Single replacements in a nanobody designed against TnpV

Target, the transposon-encoded protein TnpV from Eubacteriales: MEYQEKDGLLYPELAVAEPEDDKPLTKYGTRFKKYLKEEHPGRYAILRNNLELMAVCHRVEREANEYEDDLLRQLRKDHPAPKTDDFLKTVQYNNWLYKTAEEMTLENVVFRNR

Starting nanobody (VHH): EVQLQASGGGLVQAGGSLRLSCAASGSTFRIPSVAWYRQSPGKERELVAKSASGTIEYADSVKGRFTISNDAAKNTVDLQMNSLKPEDTAVYYCNADFLLRVGRRFISLDVWGQGTQVTVSS

Structure prediction before any mutation:
């Protein structure tokens, strides 16, 4: 968890986010829900019984989207897009970039027991 | 902690083949870029093959004979070496970029493994 500077030590209690249980899940939340059901069915059942499953799925989705955004920023910095008119090289780069980011996000954030 | 280990070296006759593997240990699951280098006694370490940014480069001396491949399921990057020549005799090293998550940032780490000896006899 990041703090604001000492001038901005303001809201540790406000860091608790309320889940948005009525919104549909998108890509990473859906993948997490499926993963938990298939690989950790006991945990899935506990969360579902406690009416916490969708809140956890939304939290994972938010974390995965943030992870992926930060990861894409770093990958572009470390591996700049090719400066070329060759359309195929540009497509190869973008495919690599998004595939790499997605696979790392799945392995490091989404496919984890909660 | 991330560690790399190259393996698969050995003694082989000229014209033969070997397959080297670069394995990562620790908690990493994906490596954005991987390279193979080699070094003969008394010479500088030279790039053999590199996979990065969706492209693969080979040194001219190995083009058509060596193939780099990625196995995401095994978390390895392999180097298939065919039509080996005595000039290919060297210690082979793998090198990779790893990304370490720190807060809301990533840090790039340049990691080198221990090498594996390849000896090609006449």
């Amino acid at each position: 968890m990041e703090y604001q500077e000492k001038d901005g030590l303001l809201y540790p209690e406000l860091a608790v986010a309320e889940p948005e249980d009525d919104k549909p899940l998108t890509k990473y939340g859906t993948r997490f829900k499926k993963y938990l059901k298939e690989e950790h069915p006991g945990r899935y059942a506990i969360l579902r019984n406690n009416l916490e499953l969708m809140a956890v799925c939304h939290r994972v989705e938010r974390e995965a989207n943030e992870y992926e955004d930060d990861l894409l920023r770093q990958l572009r910095k470390d591996h700049p897009a090719p400066k070329t008119d060759d359309f195929l090289k540009t497509v190869q780069y973008n495919n690599w970039l998004y595939k790499t980011a997605e696979e790392m996000t799945l392995e490091n954030v989404v496919f984890r027991n909660r | 902690e991330v560690q790399l280990q190259a393996s698969g070296g050995g003694l082989v006759q000229a014209g033969g083949s070997l397959r080297l593997s670069c394995a990562a240990s620790g908690s990493t699951f994906r490596i954005p870029s991987v390279a193979w280098y080699r070094q003969s006694p008394g010479k500088e370490r030279e790039l053999v093959a590199k996979s990065a940014s969706g492209t693969i480069e080979y040194a001219d001396s190995v083009k058509g004979r060596f193939t780099i491949s990625n196995d995401a399921a095994k978390n390895t990057v392999d180097l298939q070496m065919n039509s080996l020549k005595p000039e290919d005799t060297a210690v082979y090293y793998c090198n990779a970029d790893f990304l370490l998550r720190v807060g809301r940032r990533f840090i790039s780490l340049d990691v080198w493994g221990q090498g594996t000896q390849v000896t090609v006899s006449s």

The site is mostly helical and rich in acids. Target E66, D70, D78, E103 and E107 accompany the hydrophobic surfaces of Y67, L71, L75, Y93, W96 and M104, with H79 in a loop. The binder's CDR3 covers target E66 to D78, with binder F106 lying against target Y67, D70, L71 and Q74. CDR2 meets target H79 and Y93, and CDR1 reaches target L75, E103, M104 and E107.

Residues are numbered sequentially along each chain, not by an antibody scheme. All structures and outcomes here are model predictions, untested by experiment. Each trial is made from, and compared with, the working design, meaning the best one so far.

Trial 1. The binder is altered by D97->Q in CDR3, and its predicted grip on the target tightens. The aspartate only grazes target H79, whereas the glutamine hydrogen-bonds to target D78 and H79. A longer, neutral amide probably suits this spot because it can donate to an acid that aspartate would repel. Elsewhere, binder R104 gains a salt bridge to target E66, while binder F29 leaves target E107 and binder S108 loses its hydrogen bond to target Q74. Q97 is carried forward.

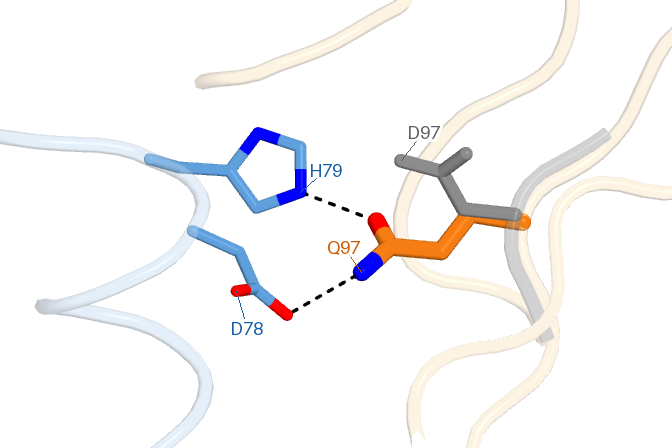
D97->Q beside target D78 and H79, with the old side chain gray, the new one orange and target residues blue. Here and below, any dashes link polar atoms that lie close in one sampled model; a bond that most other predictions lack is treated as absent in the text.

Trial 2. S53->L in CDR2 likely makes the nanobody a looser binder than the working design. Serine rests against target Y93, and leucine extends to target H79 and W96 as well. However, binder P32 and L99 both lose contact with target L75, which suggests that the added bulk unseats neighboring parts of the interface. S53 stays.

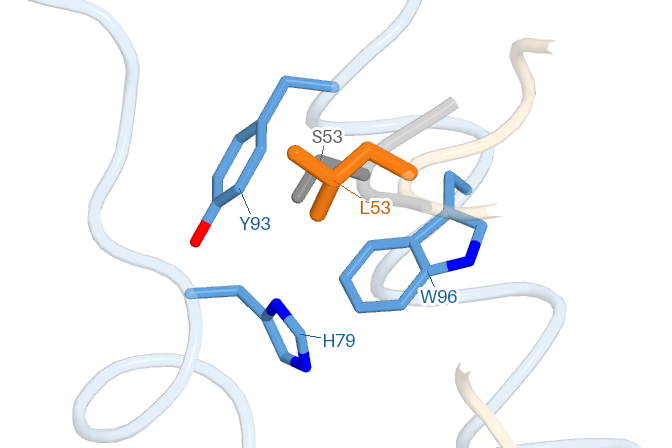
S53->L with target H79, Y93 and W96.

Trial 3. If L99->I in CDR3 is tested, it should come out far behind the working design. Both isomers touch target Q74 and L75, but isoleucine trades target M104 for L71. Binder R104 also loses its salt bridges to target E66 and D70. Branching nearer the backbone may change how the loop sits, even though the side chain is still hydrophobic. L99 stays.

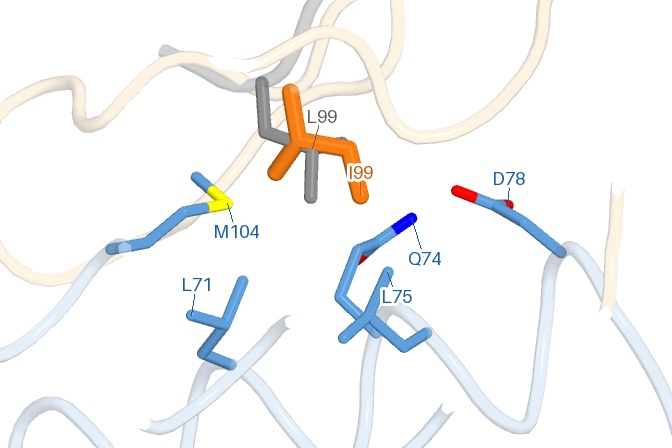
L99->I among target L71, Q74, L75, D78 and M104.

Trial 4. Under S33->A in CDR1, predicted affinity holds steady. Either residue only brushes target H79, so the hydroxyl appears to contribute little. Binder F29 regains contact with target E107 without evident benefit, and the replacement is not kept.

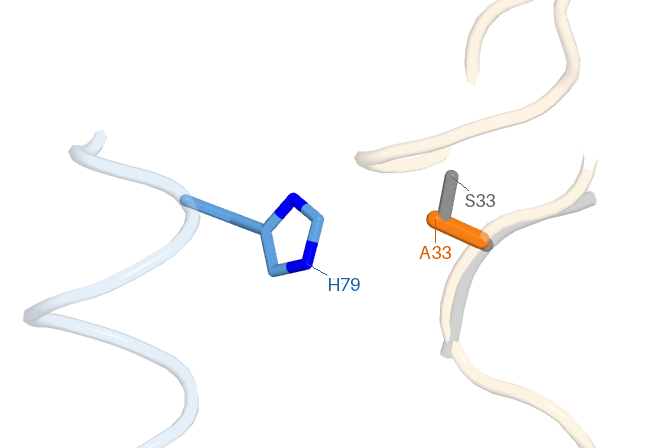
S33->A near target H79.

Trial 5. Should R30->K in CDR1 be adopted, the target is expected to be held about equally tightly. Arginine lies against target E103 and forms a salt bridge with target E107. Lysine touches target E103 and M104 without that bridge, so the charge pair seems dispensable. R30 remains.

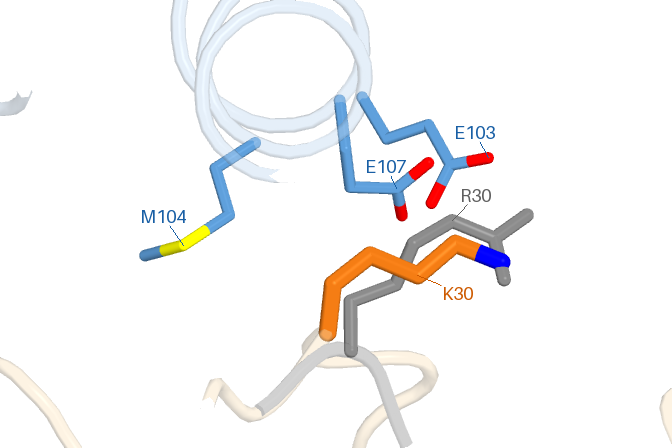
R30->K with target E103, M104 and E107.

Trial 6. The binder is altered by S53->P, which loosens its modelled grip. Contact shifts from target Y93 to H79 and W96. Binder F29 picks up target M104, and binder R104 loses its salt bridge to target E66. Proline lacks a hydroxyl and restricts the backbone, and together with the leucine result this suggests that a small polar residue fits best here. S53 stays.

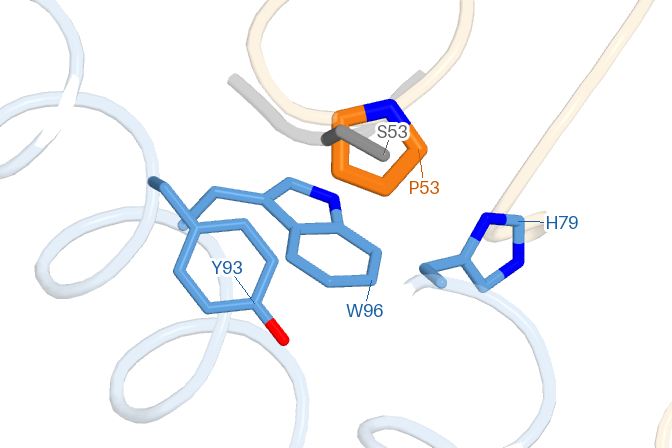
S53->P with target H79, Y93 and W96.

Trial 7. P32->Q in CDR1 likely gives a much looser binder than the working design. Proline sits against target L75, and glutamine exchanges that nonpolar contact for hydrogen bonds to target D78 and H79. Binder R30 and S53 gain contacts with target M104 and W96, respectively, but binder R104 loses its bridge to target E66. The new bonds go to residues that binder Q97 already engages, and may be poor compensation for the compact ring. P32 stays.

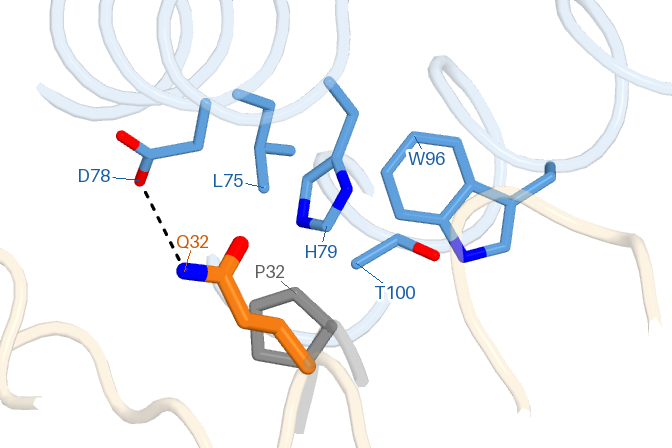
P32->Q among target L75, D78, H79, W96 and T100.

Trial 8. If R101->Y in CDR3 is tested, it should come out ahead of the working design. Both side chains lie against target Y67 and D70, and a hydrogen bond to D70 takes the place of the salt bridge. The aromatic ring plausibly offers a firmer surface to target Y67 while still giving the acid a polar partner. Binder L99 loses contact with target L75, evidently a tolerable cost. Y101 joins Q97 in the working design.

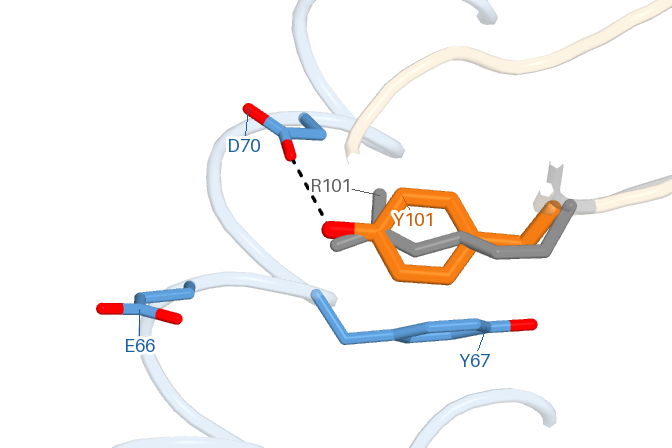
R101->Y beside target E66, Y67 and D70.

Trial 9. Under P32->R, computed affinity goes down sharply. Proline now contacts target L75 and H79. Arginine leaves both, reaching target M104 and forming salt bridges with target E103 and E107. Binder S53 and S108 gain contacts, but binder T28 loses its hydrogen bond to target E107 and binder R30 its bridge to target E103. The arginine seems to compete with its neighbors for these acids while vacating the proline's patch. It is not kept.

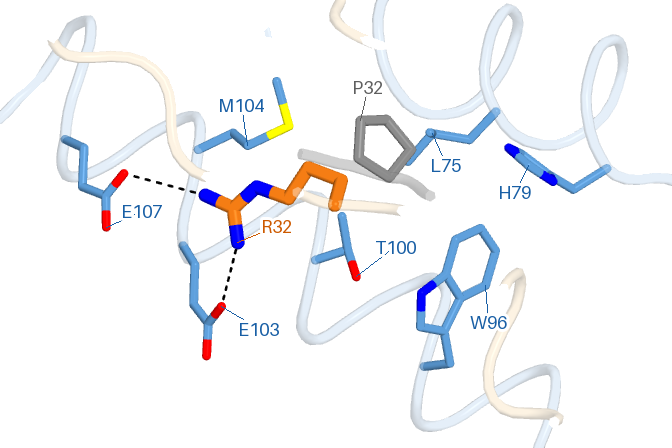
P32->R with target L75, H79, E103, M104 and E107 among the residues drawn.

Trial 10. Should L100->M in CDR3 be adopted, the predicted hold on the target is about the same. Neither side chain makes a lasting contact with the target, which probably explains why one hydrophobic residue serves as well as the other. L100 remains.

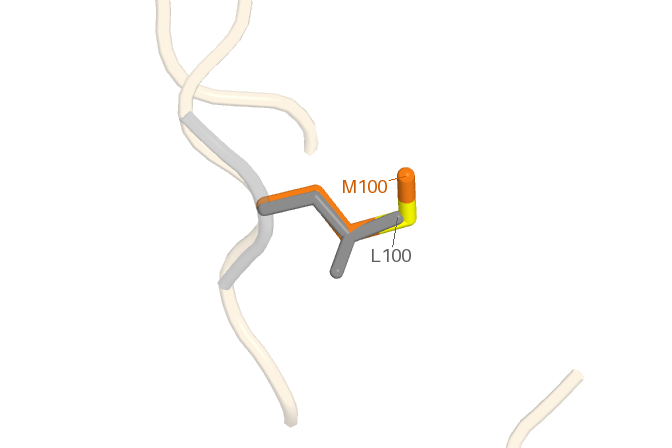
L100->M, with no target residue near enough to be drawn.

Trial 11. The binder is altered by L99->I again, now with Y101 present, and its predicted grip is greatly loosened. Contact moves from target M104 to L71, while binder T28 loses its hydrogen bond to target E107 and binder R104 no longer nestles against target E66. The exchange of M104 for L71 recurs in both backgrounds, pointing to leucine's shape as what matters. L99 stays.

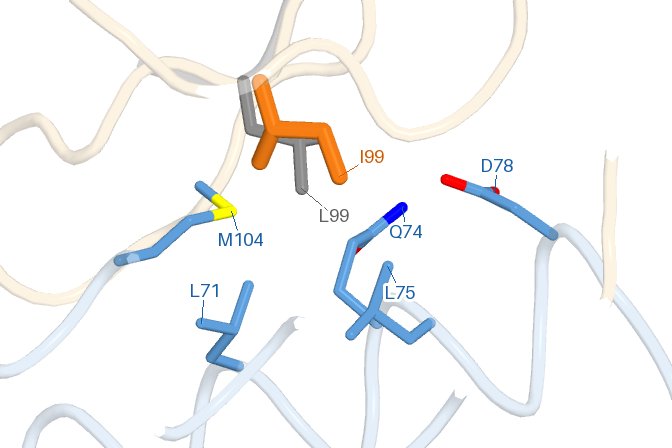
L99->I among target L71, Q74, L75, D78 and M104.

Trial 12. S33->A, repeated in the current working design, likely makes binding neither tighter nor looser. Serine and alanine again make only glancing contact with target H79. The hydrogen bond from binder T28 to target E107 disappears at no clear cost, so its loss alone is unlikely to explain the earlier setbacks. S33 remains.

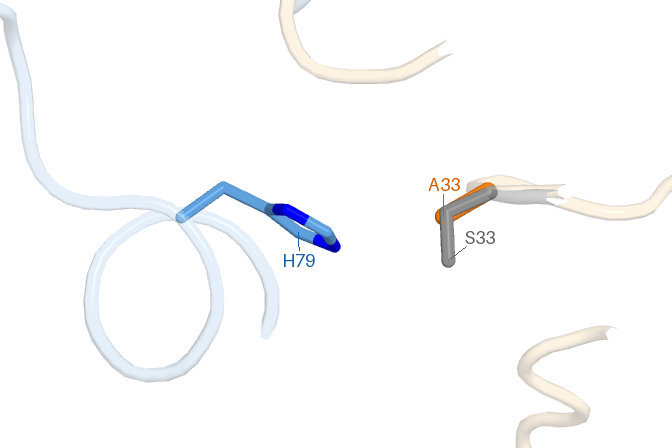
S33->A near target H79.

Trial 13. If R30->S is tested, it should come out roughly level with the working design. Arginine here spans target E103, M104 and E107, with salt bridges to the glutamates. Serine keeps only the M104 contact, and binder T28 loses its bond to target E107. The bridges may earn little more than it costs to strip water from the charges and immobilize a long side chain. R30 remains.

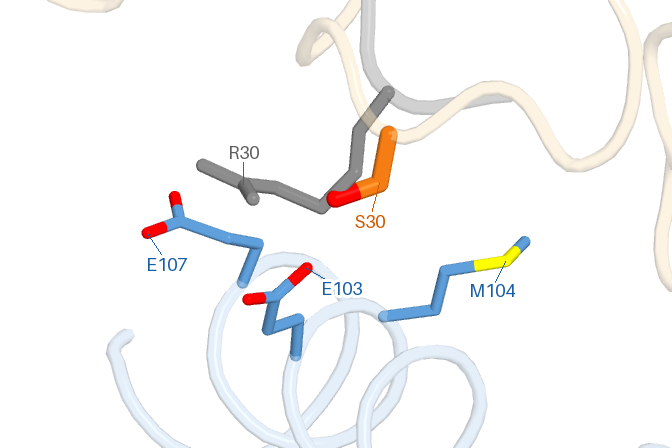
R30->S with target E103, M104 and E107.

Trial 14. Under S108->E in CDR3, modelled affinity goes down. Serine makes only light contact with target Q74 and D78, whereas glutamate brings a negative charge close to D78. Repulsion is the likely cause. Binder R30 also loses its bridge to target E107, but that loss is tolerated in other trials. S108 stays.

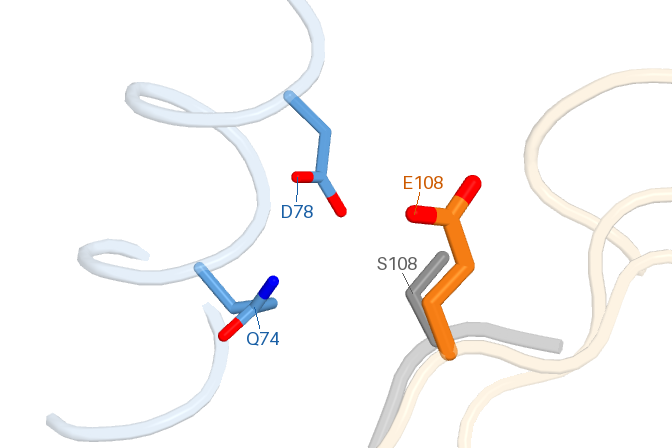
S108->E beside target Q74 and D78.

Trial 15. Should P32->L be adopted, the target is expected to be held more weakly. Leucine preserves the contacts with target L75 and H79, perhaps explaining why it costs less than glutamine or arginine. Binder S53 gains contact with target W96 and binder S108 bonds to target D78, yet hydrogen bonds are lost from binder Q97 to target D78 and from binder Y101 to target D70. Proline's small size or rigidity seems to matter alongside its nonpolar surface. P32 stays.

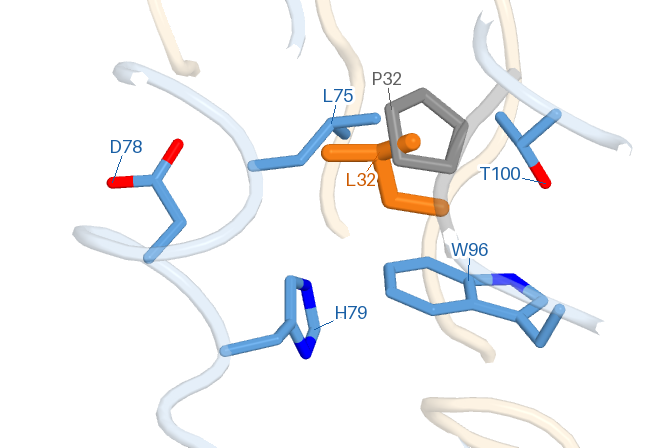
P32->L among target L75, D78, H79, W96 and T100.

Trial 16. The binder is altered by R30->N, and its predicted grip stays much as it was. Like serine, asparagine touches target M104 and gives up the bridges to target E103 and E107, while binder T28 again loses its hydrogen bond. A positive charge appears unnecessary at this position. R30 remains.

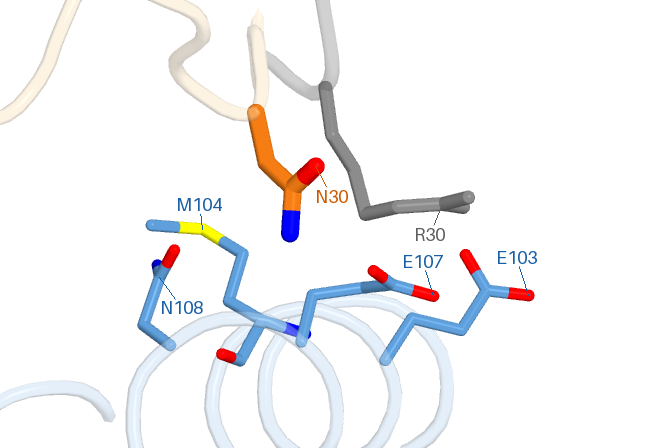
R30->N with target E103, M104, E107 and N108.

The best design overall carries D97->Q/R101->Y. It is predicted to bind far better than the starting nanobody, with moderate confidence in the modelled interface.

Final sequence: EVQLQASGGGLVQAGGSLRLSCAASGSTFRIPSVAWYRQSPGKERELVAKSASGTIEYADSVKGRFTISNDAAKNTVDLQMNSLKPEDTAVYYCNAQFLLYVGRRFISLDVWGQGTQVTVSS

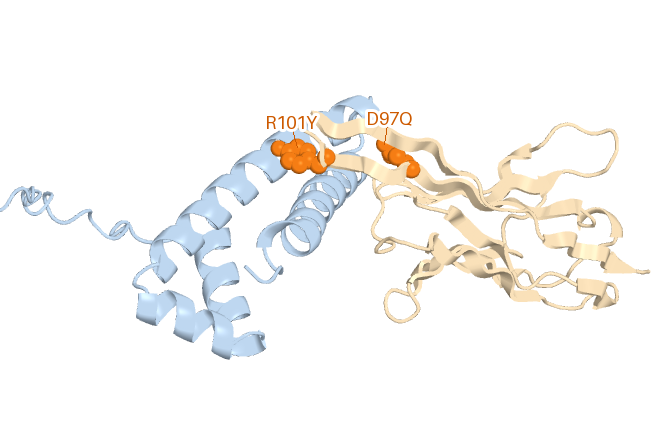
The final complex, with the target pale blue, the binder pale orange and the side chains from D97->Q/R101->Y as orange spheres.

Against this target, the predictions favor neutral hydrogen-bonding groups and closely fitting shapes. In the binder's CDR3, that means glutamine at 97 facing target D78 and H79, tyrosine at 101 against target Y67 and D70, and leucine at 99 reaching target M104. Binder F106 provides a broad aromatic contact and binder R104 pairs with target E66 and D70, although neither is varied, so their value is inferred from contacts alone. In the other binder loops, compact proline at 32 suits target L75 and H79, and small, polar serine at 53 suits target H79 and Y93.

The predictions disfavor an acid near target D78, as at binder 97 or 108, along with isoleucine at binder 99, longer side chains at 32, and leucine or proline at 53. Binder positions 30, 33 and 100 tolerate the replacements tried. Acidic as the site is, added salt bridges or hydrogen bonds do not reliably improve predicted binding, especially when they displace a well-fitting nonpolar contact.